Engineer: The target is the N-terminal domain-containing co-chaperone DjlA protein of Clostridium bornimense, or possibly one domain of it. The site spans several helices and adjoining loops, mixing hydrophobic side chains with many glutamates.

The target sequence is: MFLKELNKDEAIAFTNLMSEFVLADEEVGKGEEALMERLYNEIGFPEEELVAVSFEDAINTIKSSSDRIKNIVYFELIKIGLADGEYNLDEVEFLQALGDNLEIARSKRIAFSNYYYKYSDVNVEESEEARKEVEDIINN

The starting design, an 86-residue minibinder, is: MTEAEILKEKARGVIEKIRAALREYGGDPGEPVVVNIKTAAAEVEAQVDATPDDGGAKTVKKLLEVARGLLVRLMFAARRVAKANQ

This is the structural model for those sequences.
């Protein structure tokens, strides 16, 4: 939904944060694979341009971005953690570190998580209400 | 073992997975993303081998993270080819 707003450097950073998030336990689940593929397609840059960089370089790129971009990155990564219905401990720790590095307020992190639970049965791209709600969380 | 030695073993393991996947790649090996992955994996391995076992842990950790990103990129290229061949 929002990954089209990333410029090329931000897209490179996001894909590498995604890779570290899902490979923390050295395996990618099938639900995670399908979601990651959809997110790669949404980003819209050619595969060959989405080069590998370190986690430190990726996080530093996003730390330099606007608050809107930081919120988008956090929001889209928690979607992956919820793909199998529950966070595991490694995912919780990664997202806590990510939120801290990107300086995302705890109330906002909670609002993003509650959003996914509230709209778990809804196609959010087809719901004006769901789109407006997440825009309000990202912007405020 | 030092922290760097442990991380080097992990990085070499990821690089071997990349090589295995490249050998089994069902698409065009001249495809830009595949050529880039092969080149970058070789560069990562050379830098891992050049990094000291004493004091090099931070550098090797970055190299391991890059290698993991290369593996994920190759997995998606391979998945794309497998879907096209269905």
């Amino acid at each position: 939904m929002f990954l089209k707003e990333l410029n090329k450097d931000e897209a490179i950073a996001f894909t590498n944060l995604m890779s570290e998030f899902v490979l923390a336990d050295e395996e990618v689940g099938k639900g995670e694979e399908a979601l990651m593929e959809r997110l790669y397609n949404e980003i819209g840059f050619p595969e060959e341009e989405l080069v590998a960089v370190s986690f430190e370089d990726a996080i530093n790129t996003i730390k330099s971005s606007s608050d809107r971009i930081k919120n988008i990155v956090y929001f889209e990564l928690i979607k992956i953690g919820l793909a199998d219905g529950e966070y595991n401990l490694d995912e919780v720790e990664f997202l806590q570190a990510l939120g801290d590095n990107l300086e995302i307020a705890r109330s906002k992190r909670i609002a993003f998580s509650n959003y996914y639970y509230k709209y778990s049965d809804v196609n959010v791209e087809e719901s004006e209400e769901a789109r407006k709600e997440v825009e309000d969380i990202i912007n405020n | 073992m030092t922290e760097a030695e442990i991380l080097k073993e992990k990085a070499r393991g990821v690089i071997e997975k990349i090589r295995a996947a490249l050998r089994e790649y069902g698409g065009d090996p001249g495809e830009p993303v595949v050529v880039n992955i092969k080149t970058a994996a070789a560069e990562v391995e050379a830098q891992v081998d050049a990094t000291p076992d004493d004091g090099g842990a931070k550098t090797v950790k970055k190299l391991l993270e890059v290698a993991r990103g290369l593996l994920v990129r190759l997995m998606f290229a391979a998945r794309r080819v497998a879907k096209a061949n269905q």

Analyst: Every structure and outcome here is computed, and none is measured. Each candidate carries mutations in the binder and is compared with the template, the best design so far.

Engineer: Binder L70, in helix 3, rests on target A52. With L70->F, how would the design fare?

Analyst: Likely far worse, with no reliable placement on the target. The ring may be too bulky for this spot.

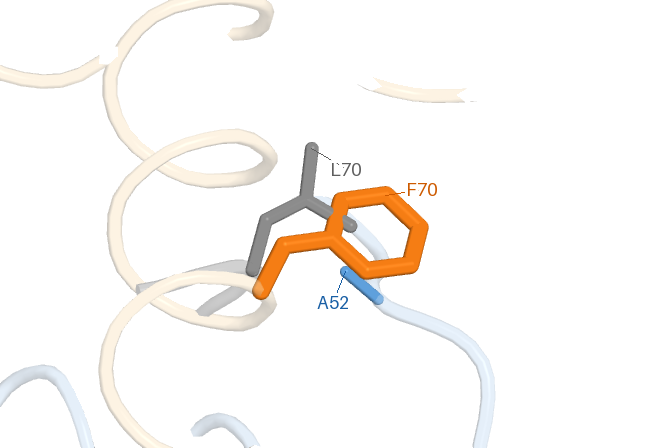
L70->F beside target A52, with the old side chain gray, the new one orange and target residues blue. Dashes in these pictures mark polar contacts in a single prediction; some don't hold up in repeat predictions, and the text doesn't count them.

Engineer: Loop residue E31 lies near the like charge of target E47, and V33 in helix 2 touches target E47 and E48. What affinity change is expected from E31->D with V33->T?

Analyst: A decrease, and the binding mode becomes uncertain. Aspartate keeps the negative charge and threonine may pack less well, but their effects cannot be separated.

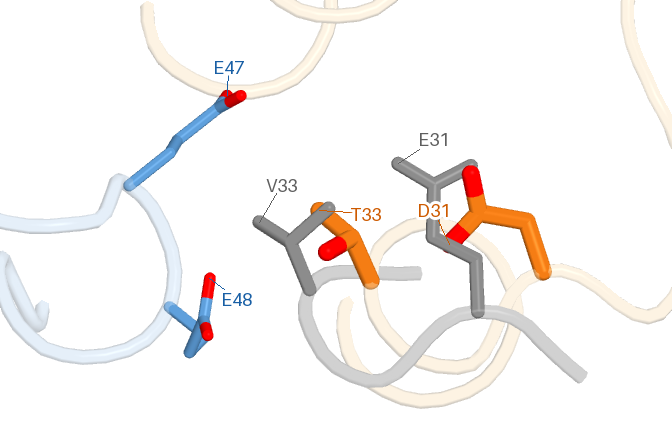
E31->D and V33->T with target E47 and E48.

Engineer: In helix 3, R73 hydrogen-bonds to the target backbone at E47 and L50 and touches L50 and V51. Binder R79 forms salt bridges with target E33 and E37. Would R73->W with R79->N make a poorer binder?

Analyst: Yes, a poorer one is predicted, with no dependable pose. Losing either arginine's polar contacts could contribute.

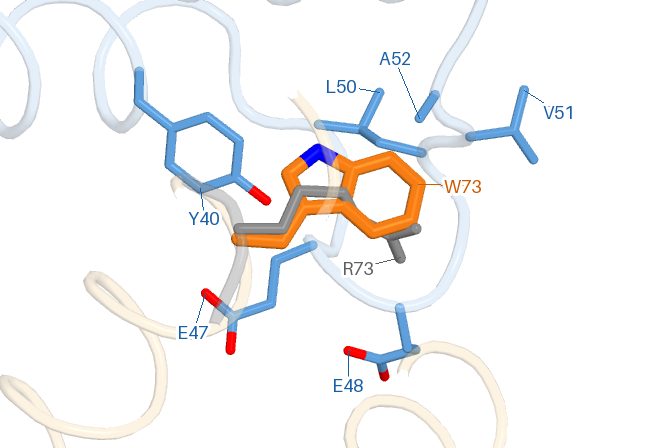
R73->W among target Y40, E47, L50 and V51.

Engineer: A41, in helix 2, has no steady target contact. Does A41->L weaken or strengthen predicted binding?

Analyst: It strengthens predicted binding, and this candidate becomes the template. Leucine makes no steady contact either, so the contacts do not explain the gain.

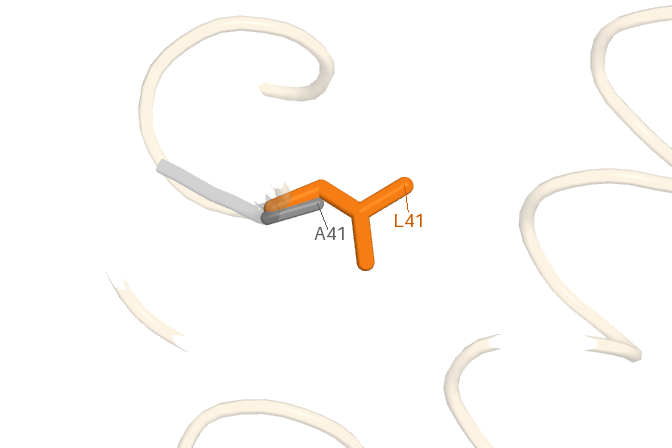
A41->L, with no target residue close enough to draw.

Engineer: R79 still pairs with target E33 and E37. Does R79->A lose or gain modelled affinity?

Analyst: It loses a great deal in the model. Alanine meets target M36, E37 and Y40 in a shifted pose, where binder V14 and K17 reach the target while binder P32 and V33 leave target E48. The salt bridges probably help orient this template.

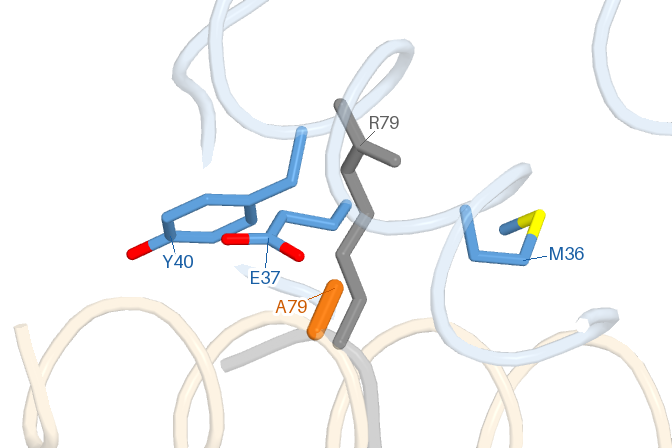
R79->A near target M36, E37 and Y40, with the old binder laid onto the new pose.

Engineer: N36, in helix 2, hydrogen-bonds to the backbone of target E48. How would N36->T compare with the template?

Analyst: Likely far worse. Threonine only grazes that residue, and is perhaps too short to make the bond.

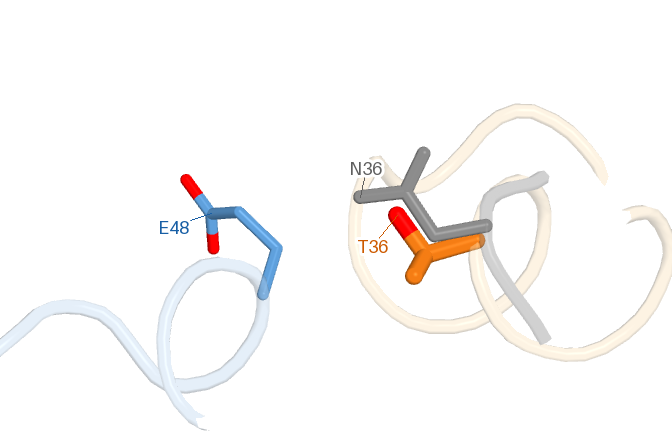
N36->T beside target E48.

Engineer: V66, in helix 3, sits against target A52, V53 and S54. What is the expected affinity change for V66->F?

Analyst: A large decrease, without a trustworthy pose. There may be no room for a ring against this target loop.

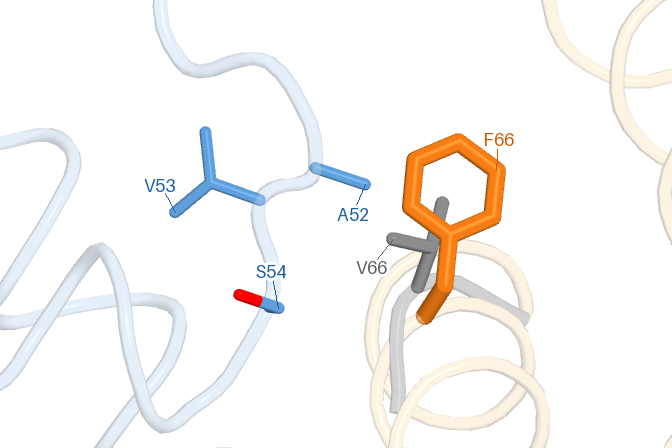
V66->F with target A52, V53 and S54.

Engineer: Suppose R79->M replaces the arginine bridging to target E33 and E37. Would predicted binding suffer?

Analyst: Yes, greatly. Methionine contacts target M36, E37 and Y40, but the pose shifts and binder K62 loses target S54 and E56. Hydrophobic contact apparently cannot replace the charge in this template.

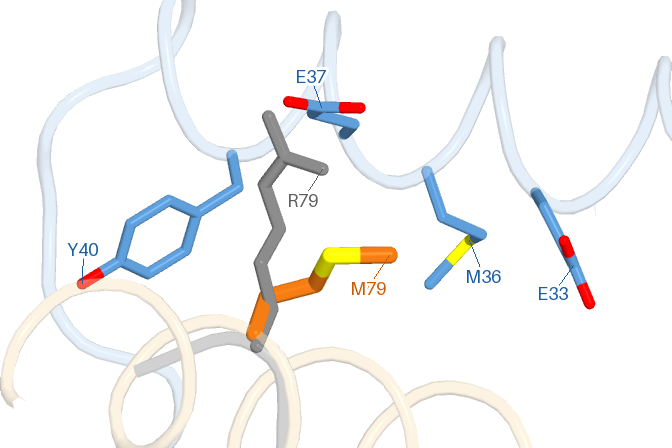
R79->M near target E33, M36, E37 and Y40, with the old binder laid onto the new pose.

Engineer: V66->T keeps the shape of the valine touching target A52, V53 and S54. Does it weaken or strengthen computed binding?

Analyst: Computed binding weakens sharply, and no clear pose emerges. Threonine swaps a methyl for a hydroxyl, which suggests this position needs to be nonpolar as well as compact.

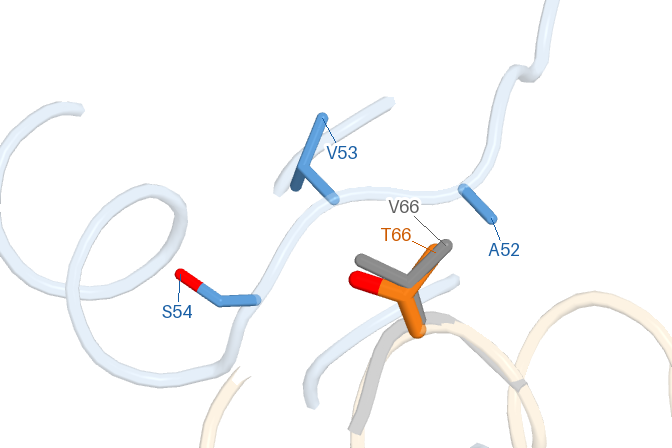
V66->T with target A52, V53 and S54.

Engineer: E65, in helix 3, touches target F55 and hydrogen-bonds to its backbone, but also lies against the like-charged target E20. Does E65->Y lose or gain predicted affinity?

Analyst: It is predicted to lose heavily, leaving the placement uncertain. The glutamate's fit and backbone bond may outweigh the repulsion.

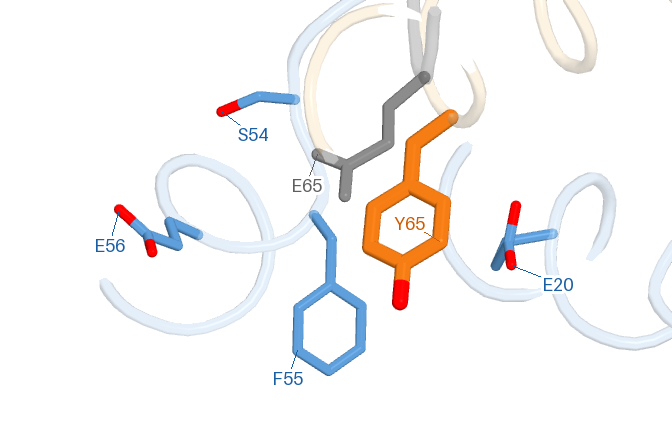
E65->Y among target E20, S54, F55 and E56.

Engineer: V72, in helix 3, contacts target S19 and L23. How would a candidate carrying V72->F fare?

Analyst: Likely better, so it becomes the template. The ring keeps those contacts and adds target M18, M36 and Y40, probably filling a hydrophobic hollow beyond valine's reach.

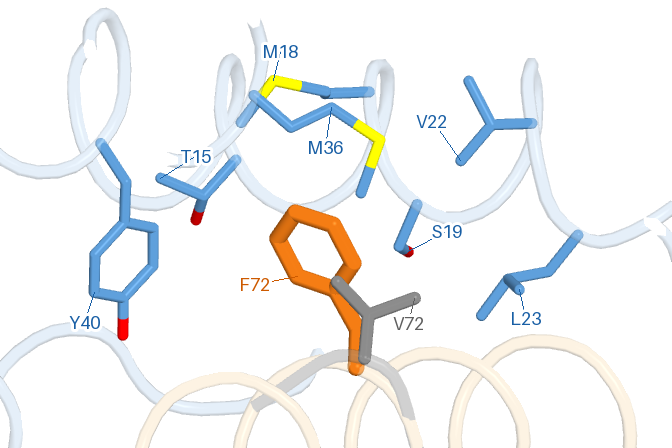
V72->F among target M18, S19, L23, M36 and Y40.

Engineer: R79 now touches target E37 and forms a salt bridge with it. What affinity change is expected from R79->A here?

Analyst: A large decrease. Alanine touches target M36, while binder P32, K62 and V66 each give up contact. The bridge seems to steady this template too.

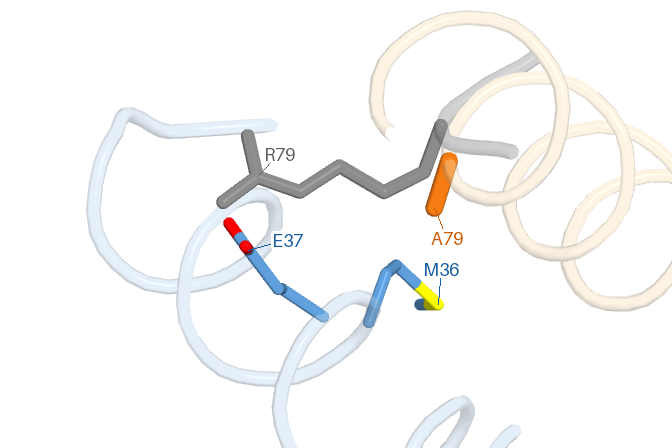
R79->A near target M36 and E37, with the old binder laid onto the new pose.

Engineer: Suppose R79->Y replaces that partner of target E37 instead. Would the binder be poorer?

Analyst: Yes, it is predicted to be far poorer, with no settled pose. Tyrosine lacks the charge, and its ring may fit badly.

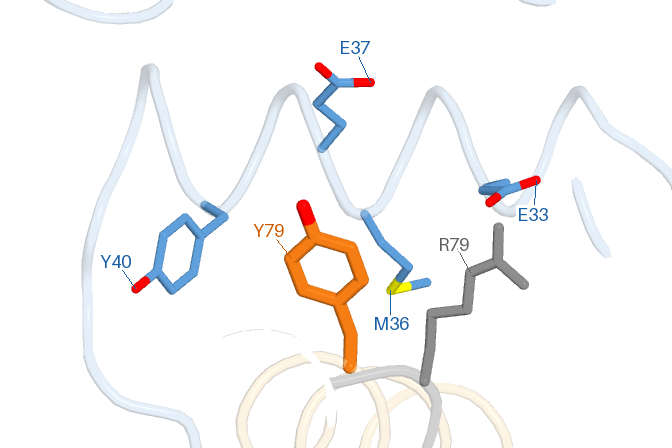
R79->Y with target E33, M36, E37 and Y40.

Engineer: E65 now touches target S54 and F55, keeping its backbone bond and staying near target E20. Does E65->Y weaken or strengthen modelled binding on this template?

Analyst: Modelled binding again weakens greatly, with no reliable pose. That supports a role for the glutamate's contacts.

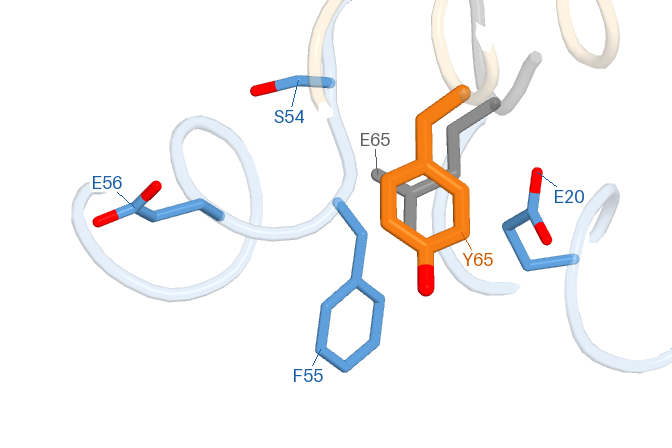
E65->Y beside target E20, S54, F55 and E56.

Engineer: E65->P with R79->N changes the residues bonded to target F55 and E37, respectively. Is affinity expected to fall or rise?

Analyst: It is expected to fall steeply, and the complex is uncertain. Proline may distort helix 3 and asparagine cannot form the salt bridge, so either could be responsible.

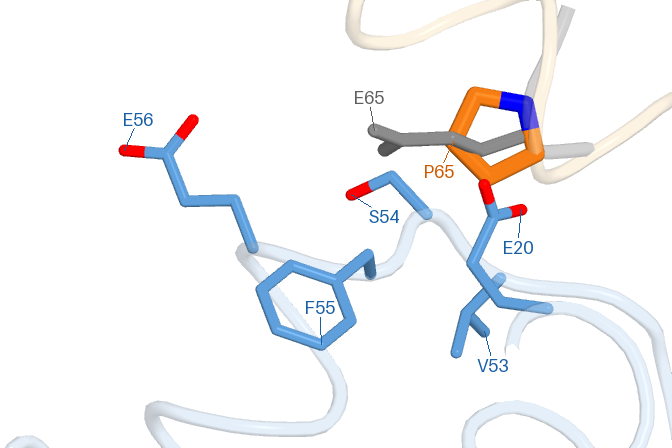
E65->P near target E20, S54 and F55, with the variant laid onto the earlier design's pose.

Engineer: F72 sits among target M18, S19, L23, M36 and Y40. How would F72->H fare?

Analyst: Likely far worse. Histidine hydrogen-bonds to target S19, but its packing shrinks to target S19 and M36. A polar ring probably suits this hydrophobic hollow poorly.

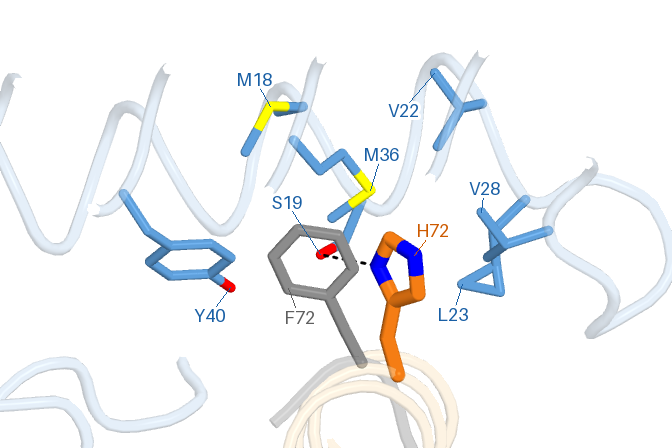
F72->H among target M18, S19, L23, M36 and Y40.

Engineer: Loop residue D53 has no steady target contact. Binder R73 bonds to the backbone of target E48 and L50 and touches target L50 and V51. What affinity change is expected from D53->N with R73->I?

Analyst: An increase, and both enter the template. Isoleucine lies against target E47, L50 and V51, while asparagine has no steady contact. The backbones of binder R68 and G69 gain hydrogen bonds to target S19. The helix may seat better, though neither mutation can be credited alone.

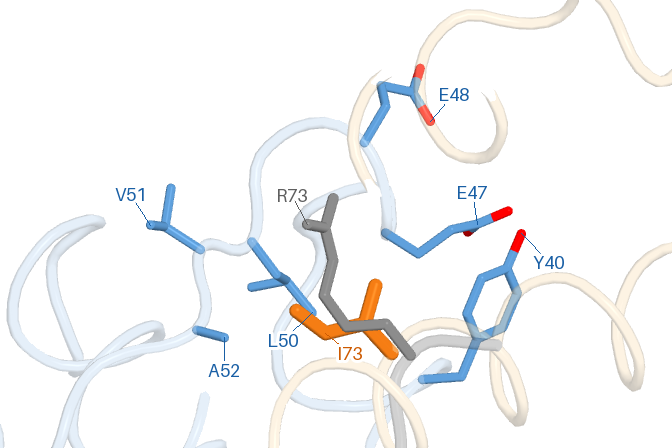
R73->I with target E47, E48, L50 and V51.

Engineer: R68, in helix 3, forms a salt bridge with target E20, touches target L23 and A24, and has backbone hydrogen bonds involving target S19 and A24. Would R68->M make a poorer binder?

Analyst: Yes, according to the prediction. Methionine keeps only target L23, which binder L71 and F72 no longer touch. Arginine's polar contacts probably hold this stretch in place.

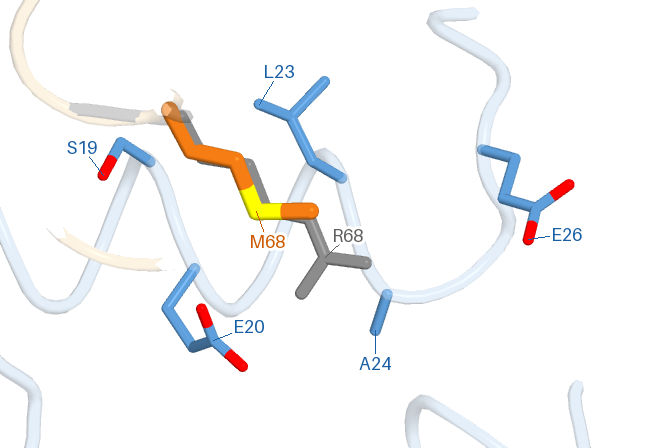
R68->M near target S19, E20, L23 and A24.

Engineer: F76, in helix 3, contacts target M36, L39, Y40, E47 and L50, and binder R79 pairs with target E37. Does F76->L with R79->A lose or gain predicted affinity?

Analyst: It gains predicted affinity, and both are kept. Leucine retains target M36, L39 and Y40, and alanine meets target M36 and Y40, although binder K83 also loses its bridge to target E37. The smaller side chains may settle together against this target helix. R79->A alone loses on earlier templates, so context appears to matter, but no candidate isolates F76->L.

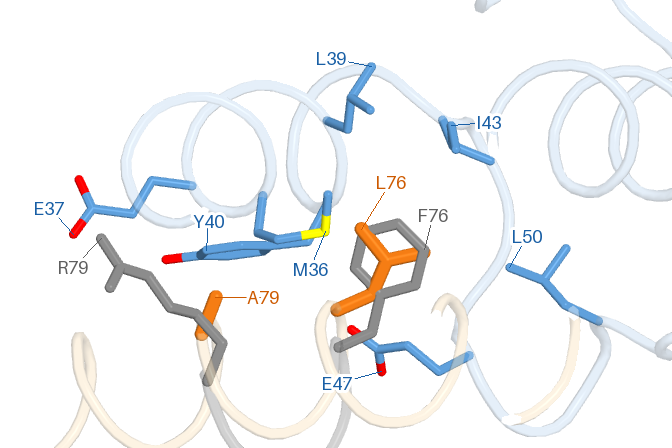
F76->L and R79->A among target M36, E37, L39 and Y40.

Engineer: Which design is best overall?

Analyst: The one carrying A41->L, D53->N, V72->F, R73->I, F76->L and R79->A, which is predicted to bind far better than the start, with a confidently modelled interface.

Its sequence is: MTEAEILKEKARGVIEKIRAALREYGGDPGEPVVVNIKTALAEVEAQVDATPNDGGAKTVKKLLEVARGLLFILMLAAARVAKANQ

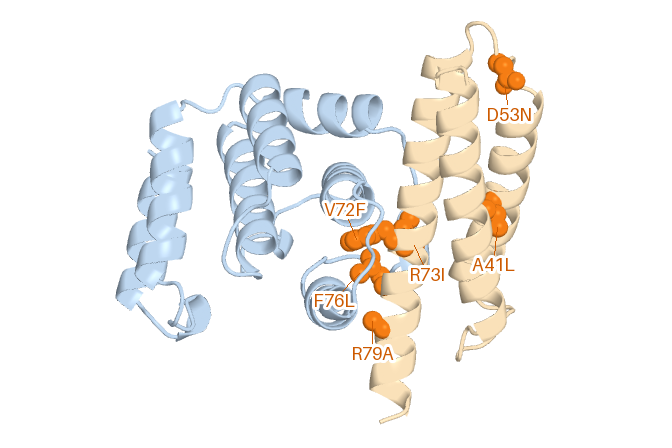
The whole final complex, with the target pale blue, the binder pale orange and side chains that differ from the start as orange spheres.

Engineer: What does this target want from a binder?

Analyst: The predictions favor a hydrophobic face on binder helix 3, with F72 reaching target M18, L23 and M36, and with V66, L70 and I73 along the target loop from L50 to V53. Binder L76 and A79 are favored as a pair against target M36 and Y40.

Around that face, they favor keeping binder R68 for target E20, binder E65 for the backbone of target F55, and asparagine at binder position 36. Binder K62 and R80 also form salt bridges, with target E56 and E47 respectively. Binder L41 helps for reasons the contacts leave open.

In the binder, the predictions argue against phenylalanine at 66 or 70, polar replacements at 66 or 72, tyrosine at 65, and replacing R79 on its own.